The target is a putative beta-lactamase-inhibitor-like, PepSY-like domain-containing protein from Salegentibacter.

Target sequence: MKRLFITGLLVFFGLTFGHAQKSELPEMVSAYVSQLFPNEKIKTVKVDKGDNWETYEIKMSGGTELSFDQNNQPTEIKCKSRIPASALPLNIAGYVTKNHPNIKIVEYEMDEEGHEVELENGDELEFDPEGNFVEMD

Starting binder, a nanobody, with both chains numbered sequentially: EVQLVESGGGQVETGGSLRLSCQASGSVSLITMMAWFRQRPGKEREFVATIASSDSTTTYGSSVKGRFTISRDNAKSTVYLQMNSLKPEDTAVYYCYAWAAGRNSWGQGTQVTVSS

The two are predicted to dock like this:
């Protein structure tokens, strides 16, 4: 049977590399990414524990890019297609849905000054740290 | 900021069930995902389950899939972990966790002990 022929000599390197790449991310981060983008695969993972702002950077097979800080907080999500509403705080996602219906969100950024959402038409929405709408560019 | 309070832990026999609760308070509108983690004796804290705030999509650790169910009640800002078919290796301190914009939030933990 083909299953019995996974010999440790040849196949274990490939399996070991796959498991090693997955173990470089906190399990919560990898679960979060897979939950948000179930139709994309993780292609690259960059880990820089000396970089508090972009400790983990992930590129996905569909072109999605994500960054997480040292506390596993998402700091940036960029999509070519659409960021699901579940990636955003409820009040921000609610504001966008109510005031900009049927327009895709393509970028989300978060830092100490607040949140920024970019829509597919190029409009940028700014929110304060509590998620209250501030302005649109 | 978000505060998390777990409850519902206790002692149960192998094969039994427990339901854990985690109530969130404070800036709960900033939460995007809540999760359960656990720390077994002598082990590092490990992932158990997640639930997204907006669409209730769930993910489970492989050791608990099929036995544990995470759910939530947004009106009460509460997340639950239904634990069925408990085994001695499920003995751990269970921690609630929330991803909120701006900071991580952990509960204080609740002890679950599964006796043989």
């Amino acid at each position: 049977m083909k299953r019995l022929f996974i010999t440790g000599l040849l196949v274990f390197f490939g399996l070991t590399f796959g498991h090693a790449q997955k173990s470089e991310l906190p399990e919560m981060v990898s679960a979060y990414v897979s939950q948000l983008f179930p139709n994309e695969k993780i292609k690259t993972v960059k880990v820089d524990k000396g970089d508090n702002w972009e400790t983990y950077e992930i590129k996905m097979s569909g072109g999605t890019e994500l960054s997480f800080d040292q506390n596993n907080q998402p700091t940036e999500i960029k999509c070519k297609s659409r960021i699901p509403a579940s990636a955003l705080p409820l009040n921000i996602a609610g504001y966008v849905t109510k005031n900009h219906p049927n327009i895709k969100i393509v970028e989300y950024e978060m830092d100490e000054e607040g949140h920024e959402v970019e829509l597919e038409n190029g409009d940028e929405l700014e929110f304060d740290p509590e998620g209250n709408f501030v302005e649109m560019d | 900021e978000v505060q998390l309070v777990e409850s519902g832990g206790g002692q149960v026999e192998t094969g039994g069930s427990l339901r854990l609760s985690c109530q969130a308070s404070g800036s709960v509108s900033l939460i995007t995902m809540m999760a359960w983690f656990r720390q077994r004796p002598g082990k590092e804290r490990e992932f158990v389950a997640t639930i997204a705030s907006s669409d209730s999509t769930t993910t489970y650790g492989s050791s608990v899939k099929g036995r544990f169910t995470i759910s939530r009640d947004n009106a009460k800002s509460t997340v639950y972990l239904q634990m069925n078919s408990l085994k001695p290796e499920d003995t751990a301190v269970y921690y609630c966790y929330a991803w909120a914009a701006g900071r991580n939030s952990w509960g204080q933990g609740t002890q679950v002990t599964v006796s043989s």

Every structure and binding outcome here is computed, with outcomes predicted by scoring modelled interfaces; none is measured.

Does L30Y, a tyrosine for leucine replacement in the binder's CDR1, improve, impair or maintain binding relative to the reference, meaning the best design so far?

Result: It likely impairs binding, so the starting design remains the reference. There, Leu30 rests against the target's Glu130. With Tyr30, the model no longer settles on a reliable placement for this position, so the contacts don't explain the loss. One cautious inference is that the larger aromatic ring is harder to accommodate here than leucine.

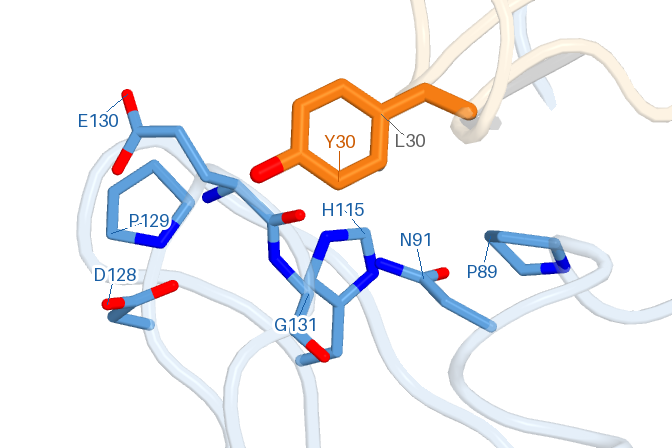
L30Y laid onto the earlier design's pose, with the old side chain gray, the new one orange and target residues including Pro89, Pro129 and Glu130 blue. The close-ups each come from a single predicted structure, whose polar contacts are dashed; the text goes by what most predictions agree on, which may be fewer bonds.

Next come S29T in CDR1 and T50K in CDR2, made together. Is this candidate an improvement or a regression?

Result: A regression, by prediction, and the reference stands. Ser29 starts with a backbone-to-backbone hydrogen bond to the target's Leu90 and also lies against Asn91. Thr50 makes only marginal contact with the target's Gln35. Neither replacement has a dependable modelled contact. Lysine is longer than threonine and charged, which may be awkward near Gln35, but nothing separates its effect from that of Thr29.

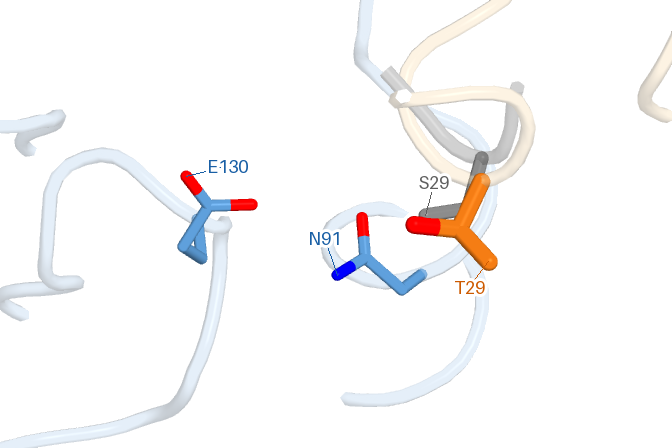
S29T in close-up, with the target's Asn91 and Glu130.

What affinity change is expected when L30P in CDR1 is paired with Y97G in CDR3?

Result: A decrease is predicted, and the reference is unchanged. The candidate gives up two side chains that touch the target: Leu30, against Glu130, and Tyr97, against Met28. Neither Pro30 nor Gly97 is placed reliably. Glycine has no side chain to replace tyrosine's contact, which plausibly contributes, though the pair can't be untangled.

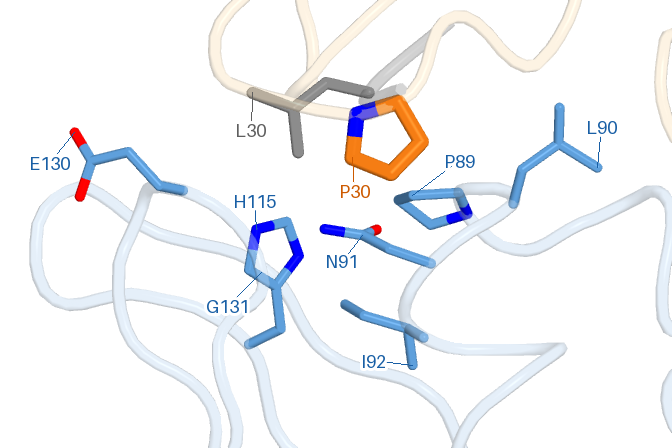
L30P laid onto the earlier design's pose, near the target's Pro89, Leu90, Asn91 and Glu130.

L30K and T32F place two replacements close together in CDR1. Is the pair an upgrade for binding?

Result: No, the prediction is a sideways move, at about the same level, and the reference is kept. Lys30 forms a salt bridge with the target's Glu130, as opposite charges allow. Phe32 keeps Thr32's contacts with Leu88 and Pro89 and adds Tyr32 of the target. Elsewhere, the binder's Met33 trades Met28 for Gln35 and Leu36, while Ser54 loses its packing against Ser86. A fair inference is that gains and losses roughly cancel.

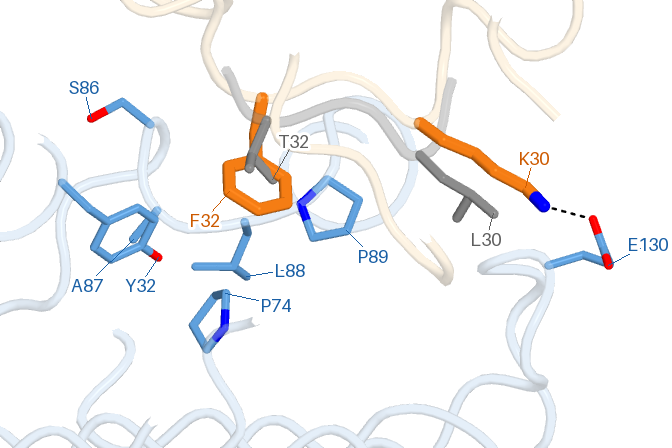
L30K and T32F, with the target's Glu130, Tyr32, Leu88 and Pro89 among the residues drawn.

S29G strips the side chain from position 29 in CDR1. Tighter, looser or the same?

Result: Tighter, and by a large margin in the prediction. S29G is carried forward in the new reference. Ser29 bonds to the target's Leu90 through its backbone; Gly29 keeps that bond and adds another backbone bond to Asn91. Its neighbor Ile31 also gains a backbone bond to Leu90. Glycine is small and flexible, which may let this stretch of CDR1 follow the target's backbone more closely.

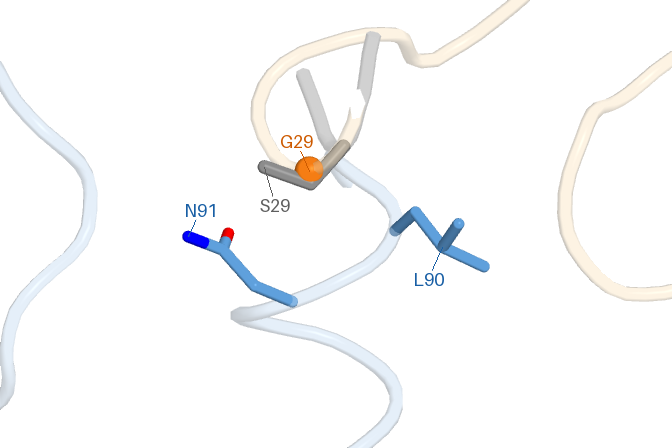
S29G beside the target's Leu90 and Asn91.

How does N104Q, which lengthens a CDR3 side chain while keeping its amide, affect binding?

Result: It likely impairs it, severely, so the S29G design stays as the reference. Asn104 touches the target's Asn71 and hydrogen-bonds to Gln73. Gln104 still reaches Asn71 but loses the bond to Gln73. In CDR2, Asp55 also loses a hydrogen bond to Ser86. The chemistry is nearly unchanged, so the extra length is the likelier problem.

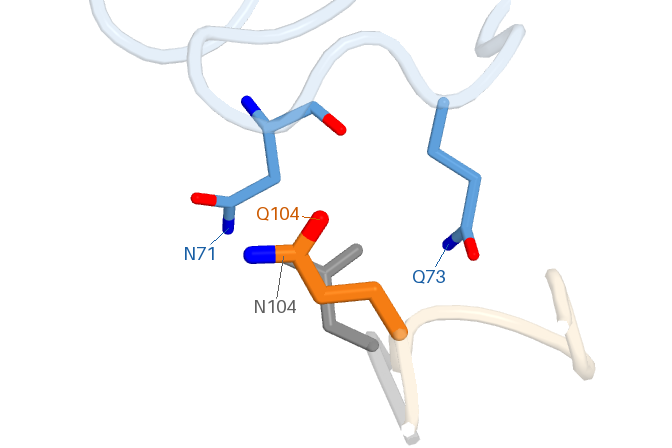
N104Q, with the target's Asn71 and Gln73.

In CDR2, S54A removes a hydroxyl group. Compared with the reference, is the candidate an improvement or a regression?

Result: An improvement, according to the prediction, and S54A joins S29G in the new reference. Ser54's side chain had bonded to the backbone of the target's Ala85 and Ser86. Ala54 can't do that, but it sits snugly against Ala85, while the side chain of neighboring Asp55 now bonds to the backbone of Ser86. A small nonpolar residue plausibly suits this alanine-lined spot.

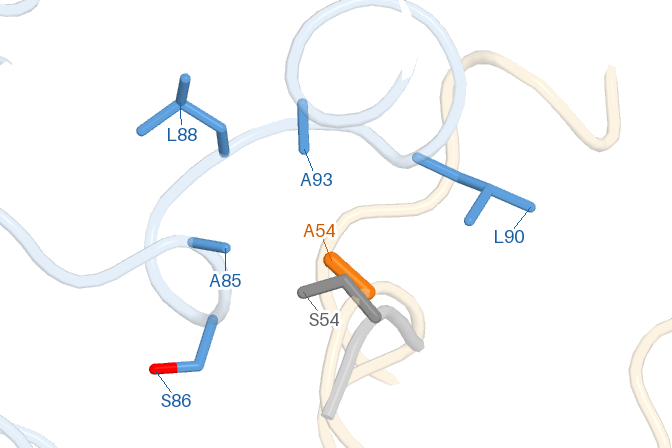
S54A, with Ala85, Ser86 and Leu90 among the target residues drawn.

What happens to affinity with T32Y, which puts a large aromatic residue in CDR1?

Result: A large decrease is expected, and the reference holds. Thr32 lies against the target's Ala87 and Leu88. Tyr32 of the binder keeps Leu88, loses Ala87, and gains Pro74, Pro89 and a hydrogen bond to Tyr108. Yet Met33 and Phe47 both lose contact with the target's Met28, and Ala52 separates from Ser86. The likely reading is that the new contacts don't repay what the larger side chain disturbs.

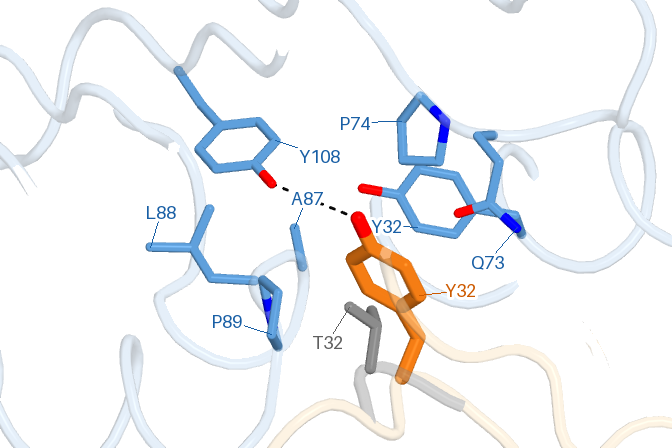
T32Y, with the target's Pro74, Leu88, Pro89 and Tyr108 among the residues drawn.

T32I tries a nonpolar side chain at the same CDR1 position. Is it an upgrade?

Result: No, it is predicted to be a downgrade, and the reference remains in place. Ile32 keeps Thr32's contacts with the target's Ala87 and Leu88 and adds Pro74 and Pro89, so the local picture looks favorable. Farther away, Phe47 leaves Met28, Thr59 leaves Ala31 and Trp99 leaves Gln73. Isoleucine lacks threonine's hydroxyl, but the contacts don't clearly show why that should matter.

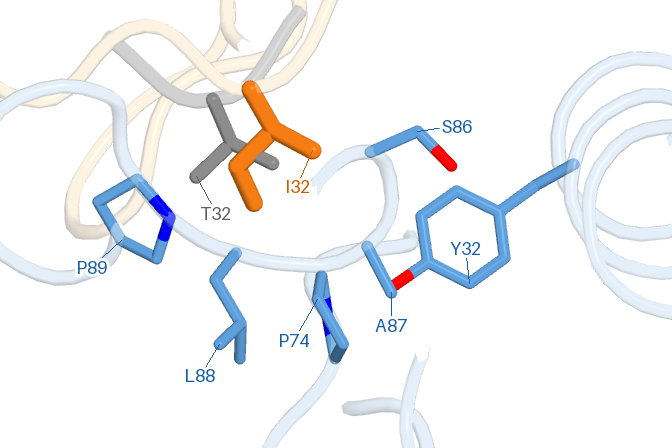
T32I, with Pro74, Ala87, Leu88 and Pro89 among the target residues drawn.

A100P introduces a proline into CDR3. What is the verdict on binding?

Result: Looser, by prediction, so nothing is carried forward. Ala100 holds the target's Gln73 through a backbone hydrogen bond. Pro100 loses it and only grazes Gln73 and Pro74. Met33, Phe47 and Thr50 also lose their contacts with Met28, although Trp106 gains one there. Proline stiffens the backbone, which may keep this part of the loop from settling as alanine does.

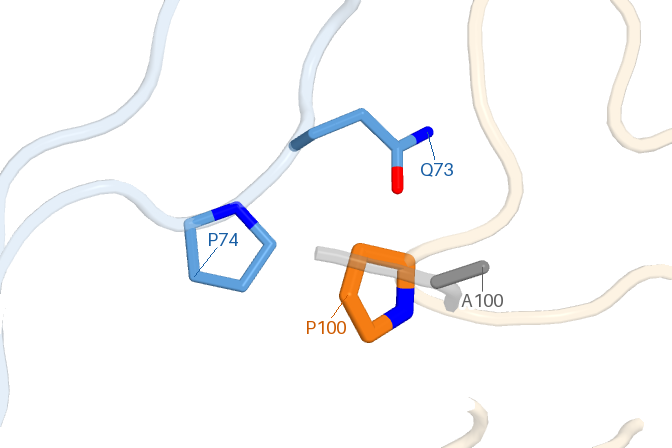
A100P, with the old binder laid onto the new pose near the target's Gln73 and Pro74.

L30K returns to CDR1, this time with A101H in CDR3. Does the combination help, hurt or leave binding unchanged?

Result: It likely hurts, and badly; the reference keeps Leu30 and Ala101. Lys30 makes only light contact with the target's Pro89, Pro129 and Glu130, with no salt bridge in this model. His101 is far busier than Ala101, reaching Pro89, Tyr108, Met110 and His115. But Gly29 loses its backbone bond to Asn91, and Ile31 loses its bond to Leu90. The bulk of histidine may disturb the fit, but the two replacements can't be judged separately.

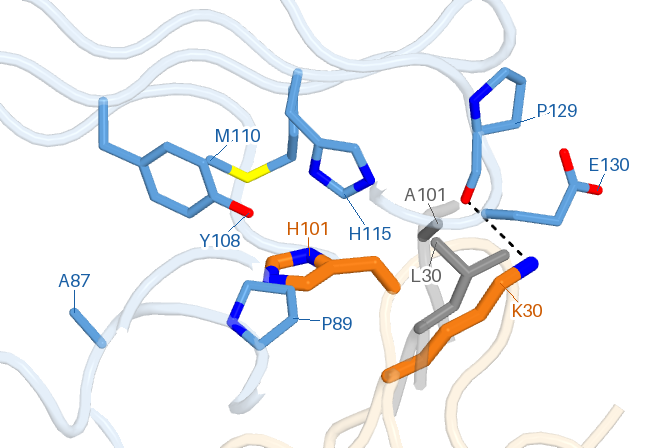
L30K and A101H, with the target's Glu130, Pro89, Tyr108 and His115 among the residues drawn.

M33L in CDR1 and Y97N in CDR3 are made together. Improvement or regression?

Result: An improvement is predicted, and both replacements enter the reference beside S29G and S54A. Met33 had rested on the target's Met28; Leu33 instead meets Gln35, Leu36 and Ser86. Tyr97 had touched Met28 and bonded to the backbone of Asn71, whereas Asn97 has only slight contact with Gln35. The whole binder also resettles, bringing Trp99 against Ala31 and Asn74 against Leu90. Leucine's compact shape may suit the new placement, but this candidate alone can't divide the credit.

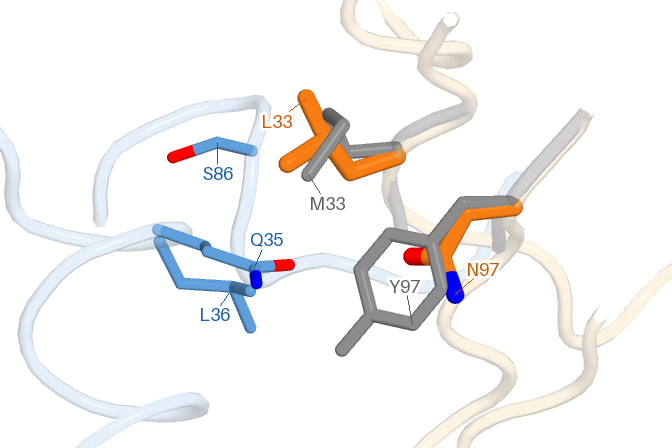
M33L and Y97N, with the old binder laid onto the new pose near the target's Gln35, Leu36 and Ser86.

G29N and L33M both fall in CDR1, the second restoring the original methionine. What affinity change is expected?

Result: A large decrease, so the reference retains Gly29 and Leu33. Asn29 loses the backbone bonds to the target's Leu90 and Asn91 and makes only faint contact with Leu90. Met33 keeps Gln35 and gains Tyr32 but loses Leu36 and Ser86. The binder shifts, and Ile31's bond to Leu90 disappears too. Asparagine's added side chain may crowd the backbone contact, though its effect is mixed with that of Met33.

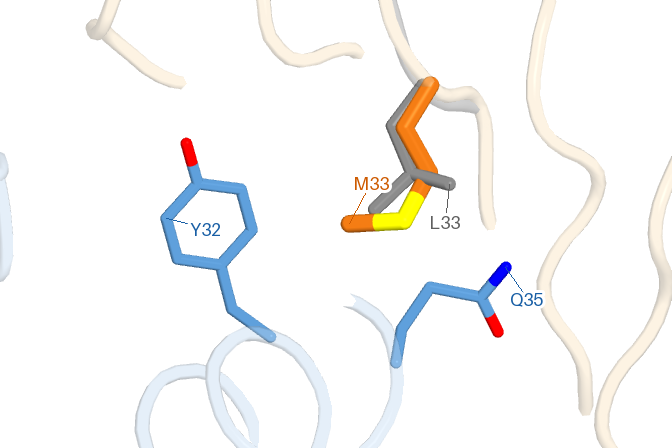
L33M, with the old binder laid onto the new pose near the target's Tyr32 and Gln35.

Would T57S, the loss of a single methyl group in CDR2, be an upgrade?

Result: No, it is predicted to be a steep downgrade, and Thr57 stays in the reference. Thr57 has no lasting contact with the target, while Ser57 gains a backbone hydrogen bond to Gln35. Even so, the binder moves: Ile31 loses its backbone bond to Leu90, Asp55 leaves Ala85 and Asn74 leaves Leu90. Those losses fit the outcome, but the contacts don't explain why so small a change would cause them.

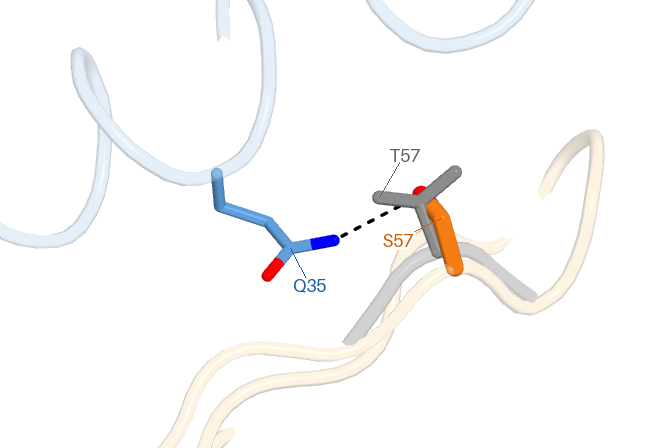
T57S, with the old binder laid onto the new pose near the target's Gln35.

L33M now stands alone, with Gly29 untouched. Tighter, looser or the same?

Result: Much looser, in the prediction, and Leu33 remains in the reference. Leu33 touches the target's Gln35, Leu36 and Ser86; Met33 touches only Tyr32. The binder shifts again, with Trp99 leaving Ala31 and Asn74 leaving Leu90. This isolates position 33: with Asn97 present, leucine is strongly favored over methionine. Methionine's longer, more flexible side chain may simply fit this placement less well.

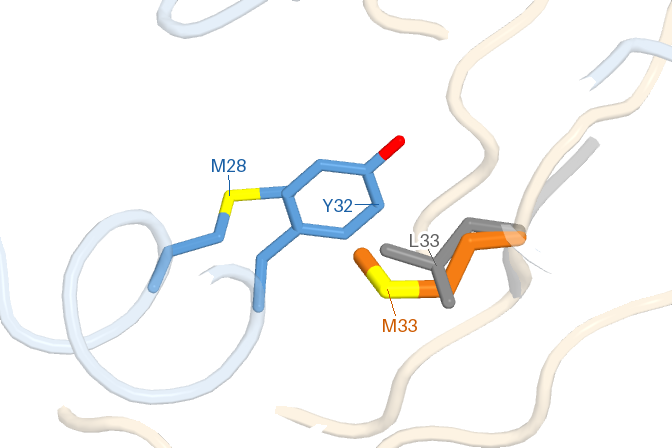
L33M, with the old binder laid onto the new pose near the target's Met28 and Tyr32.

A52L enlarges a small CDR2 side chain. Is binding likely to improve, suffer or hold steady?

Result: It likely suffers greatly, and the reference is unchanged. Ala52 sits against the target's Ala85 and Ser86. Leu52 turns up against Tyr32, Gln35 and Leu36 instead, in a shifted placement where Leu33 loses Gln35, Thr32 loses Ala87 and Ser53 loses Leu90. Leucine is probably too large for the close approach that alanine permits.

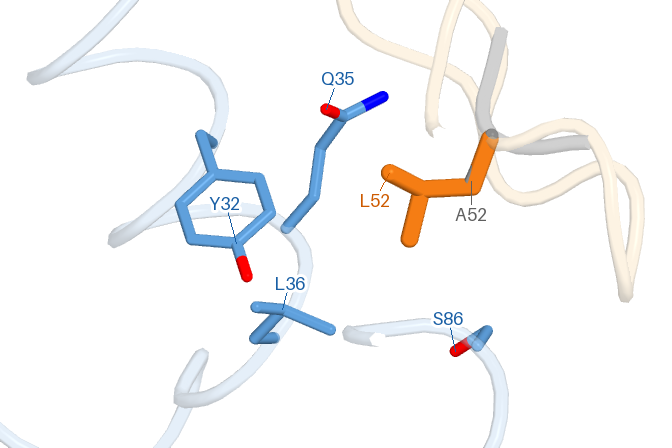
A52L, with the old binder laid onto the new pose near the target's Tyr32, Gln35, Leu36 and Ser86.

W99Y swaps one aromatic residue for another in CDR3. How does it compare with the reference?

Result: As a pronounced regression, by prediction, so Trp99 is retained. Trp99 spans the target's Met28, Ala31, Tyr32, Gln35 and Leu36, and hydrogen-bonds to Gln35. Tyr99 keeps none of this and meets only Gln73, as the binder changes position. Tyrosine's smaller aromatic surface probably can't cover the same patch.

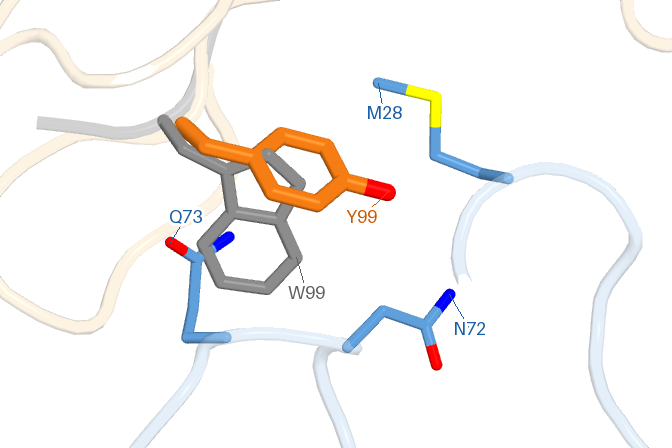
W99Y, with the old binder laid onto the new pose near the target's Met28, Asn72 and Gln73.

At CDR1 position 30, L30S exchanges leucine for a small polar residue. What does that do to affinity?

Result: A large decrease is predicted, and Leu30 keeps its place. Ser30 still touches the target's Glu130, as Leu30 does, but the binder shifts around it. Ile31 loses its backbone bond to Leu90, and Ser53 and Asn74 lose their contacts with that same residue. New backbone bonds from Arg103 and Asn104 to Gln73 don't appear to compensate. Serine offers less nonpolar surface than leucine, which may weaken the anchoring here.

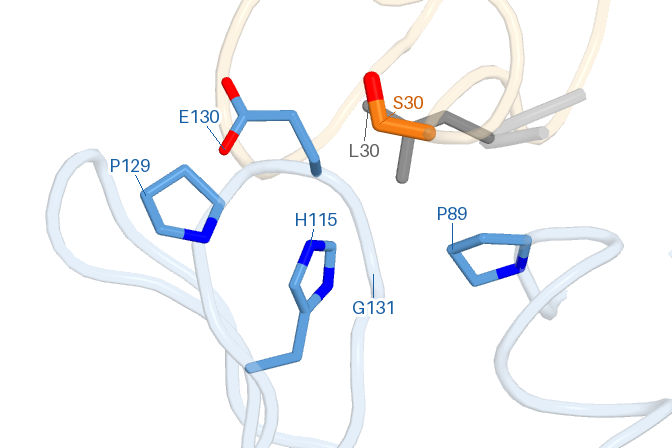
L30S, with the target's Pro89, Pro129, Glu130 and Gly131 among the residues drawn.

The best design overall is therefore the one carrying S29G, M33L, S54A and Y97N, predicted to bind far better than the starting nanobody.

Final binder sequence: EVQLVESGGGQVETGGSLRLSCQASGSVGLITLMAWFRQRPGKEREFVATIASADSTTTYGSSVKGRFTISRDNAKSTVYLQMNSLKPEDTAVYYCNAWAAGRNSWGQGTQVTVSS

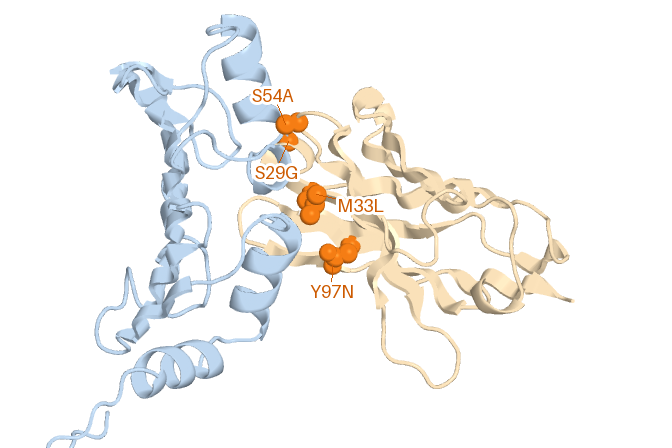
The whole final complex, target pale blue and binder pale orange, with the side chains that differ from the start, at S29G, M33L, S54A and Y97N, as orange spheres.

What does this target want from a binder? The predictions favor a close fit against two helical stretches, one running from Met28 to Leu36 and the other from Ala85 to Asn91.

Against the second stretch, small residues do well. Glycine at binder position 29 supports backbone bonds to Leu90 and Asn91, alanine at 54 lies against Ala85, and alanine at 52 is strongly preferred to leucine. Threonine at 32 is favored over tyrosine and isoleucine; phenylalanine there came out level, but only alongside L30K and in the starting design.

Against the first stretch, the predictions favor a broad aromatic side chain and a compact nonpolar one. Tryptophan at 99 covers much of the patch and is not replaceable by tyrosine, while leucine at 33 beats methionine once Asn97 is in place. What Asn97 itself contributes remains unresolved.

At the edges, leucine at 30 is the safest choice beside Glu130. Serine and tyrosine fare worse, and lysine has been tried only in pairs, with mixed results. In CDR3, asparagine at 104 is favored over the longer glutamine, and proline at 100 is best avoided. Threonine at 57 is worth keeping, even though its contacts don't say why.

The broader lesson is to judge the whole interface. Several candidates gain contacts at the altered residue yet are predicted to bind less well, often as contacts elsewhere fall away.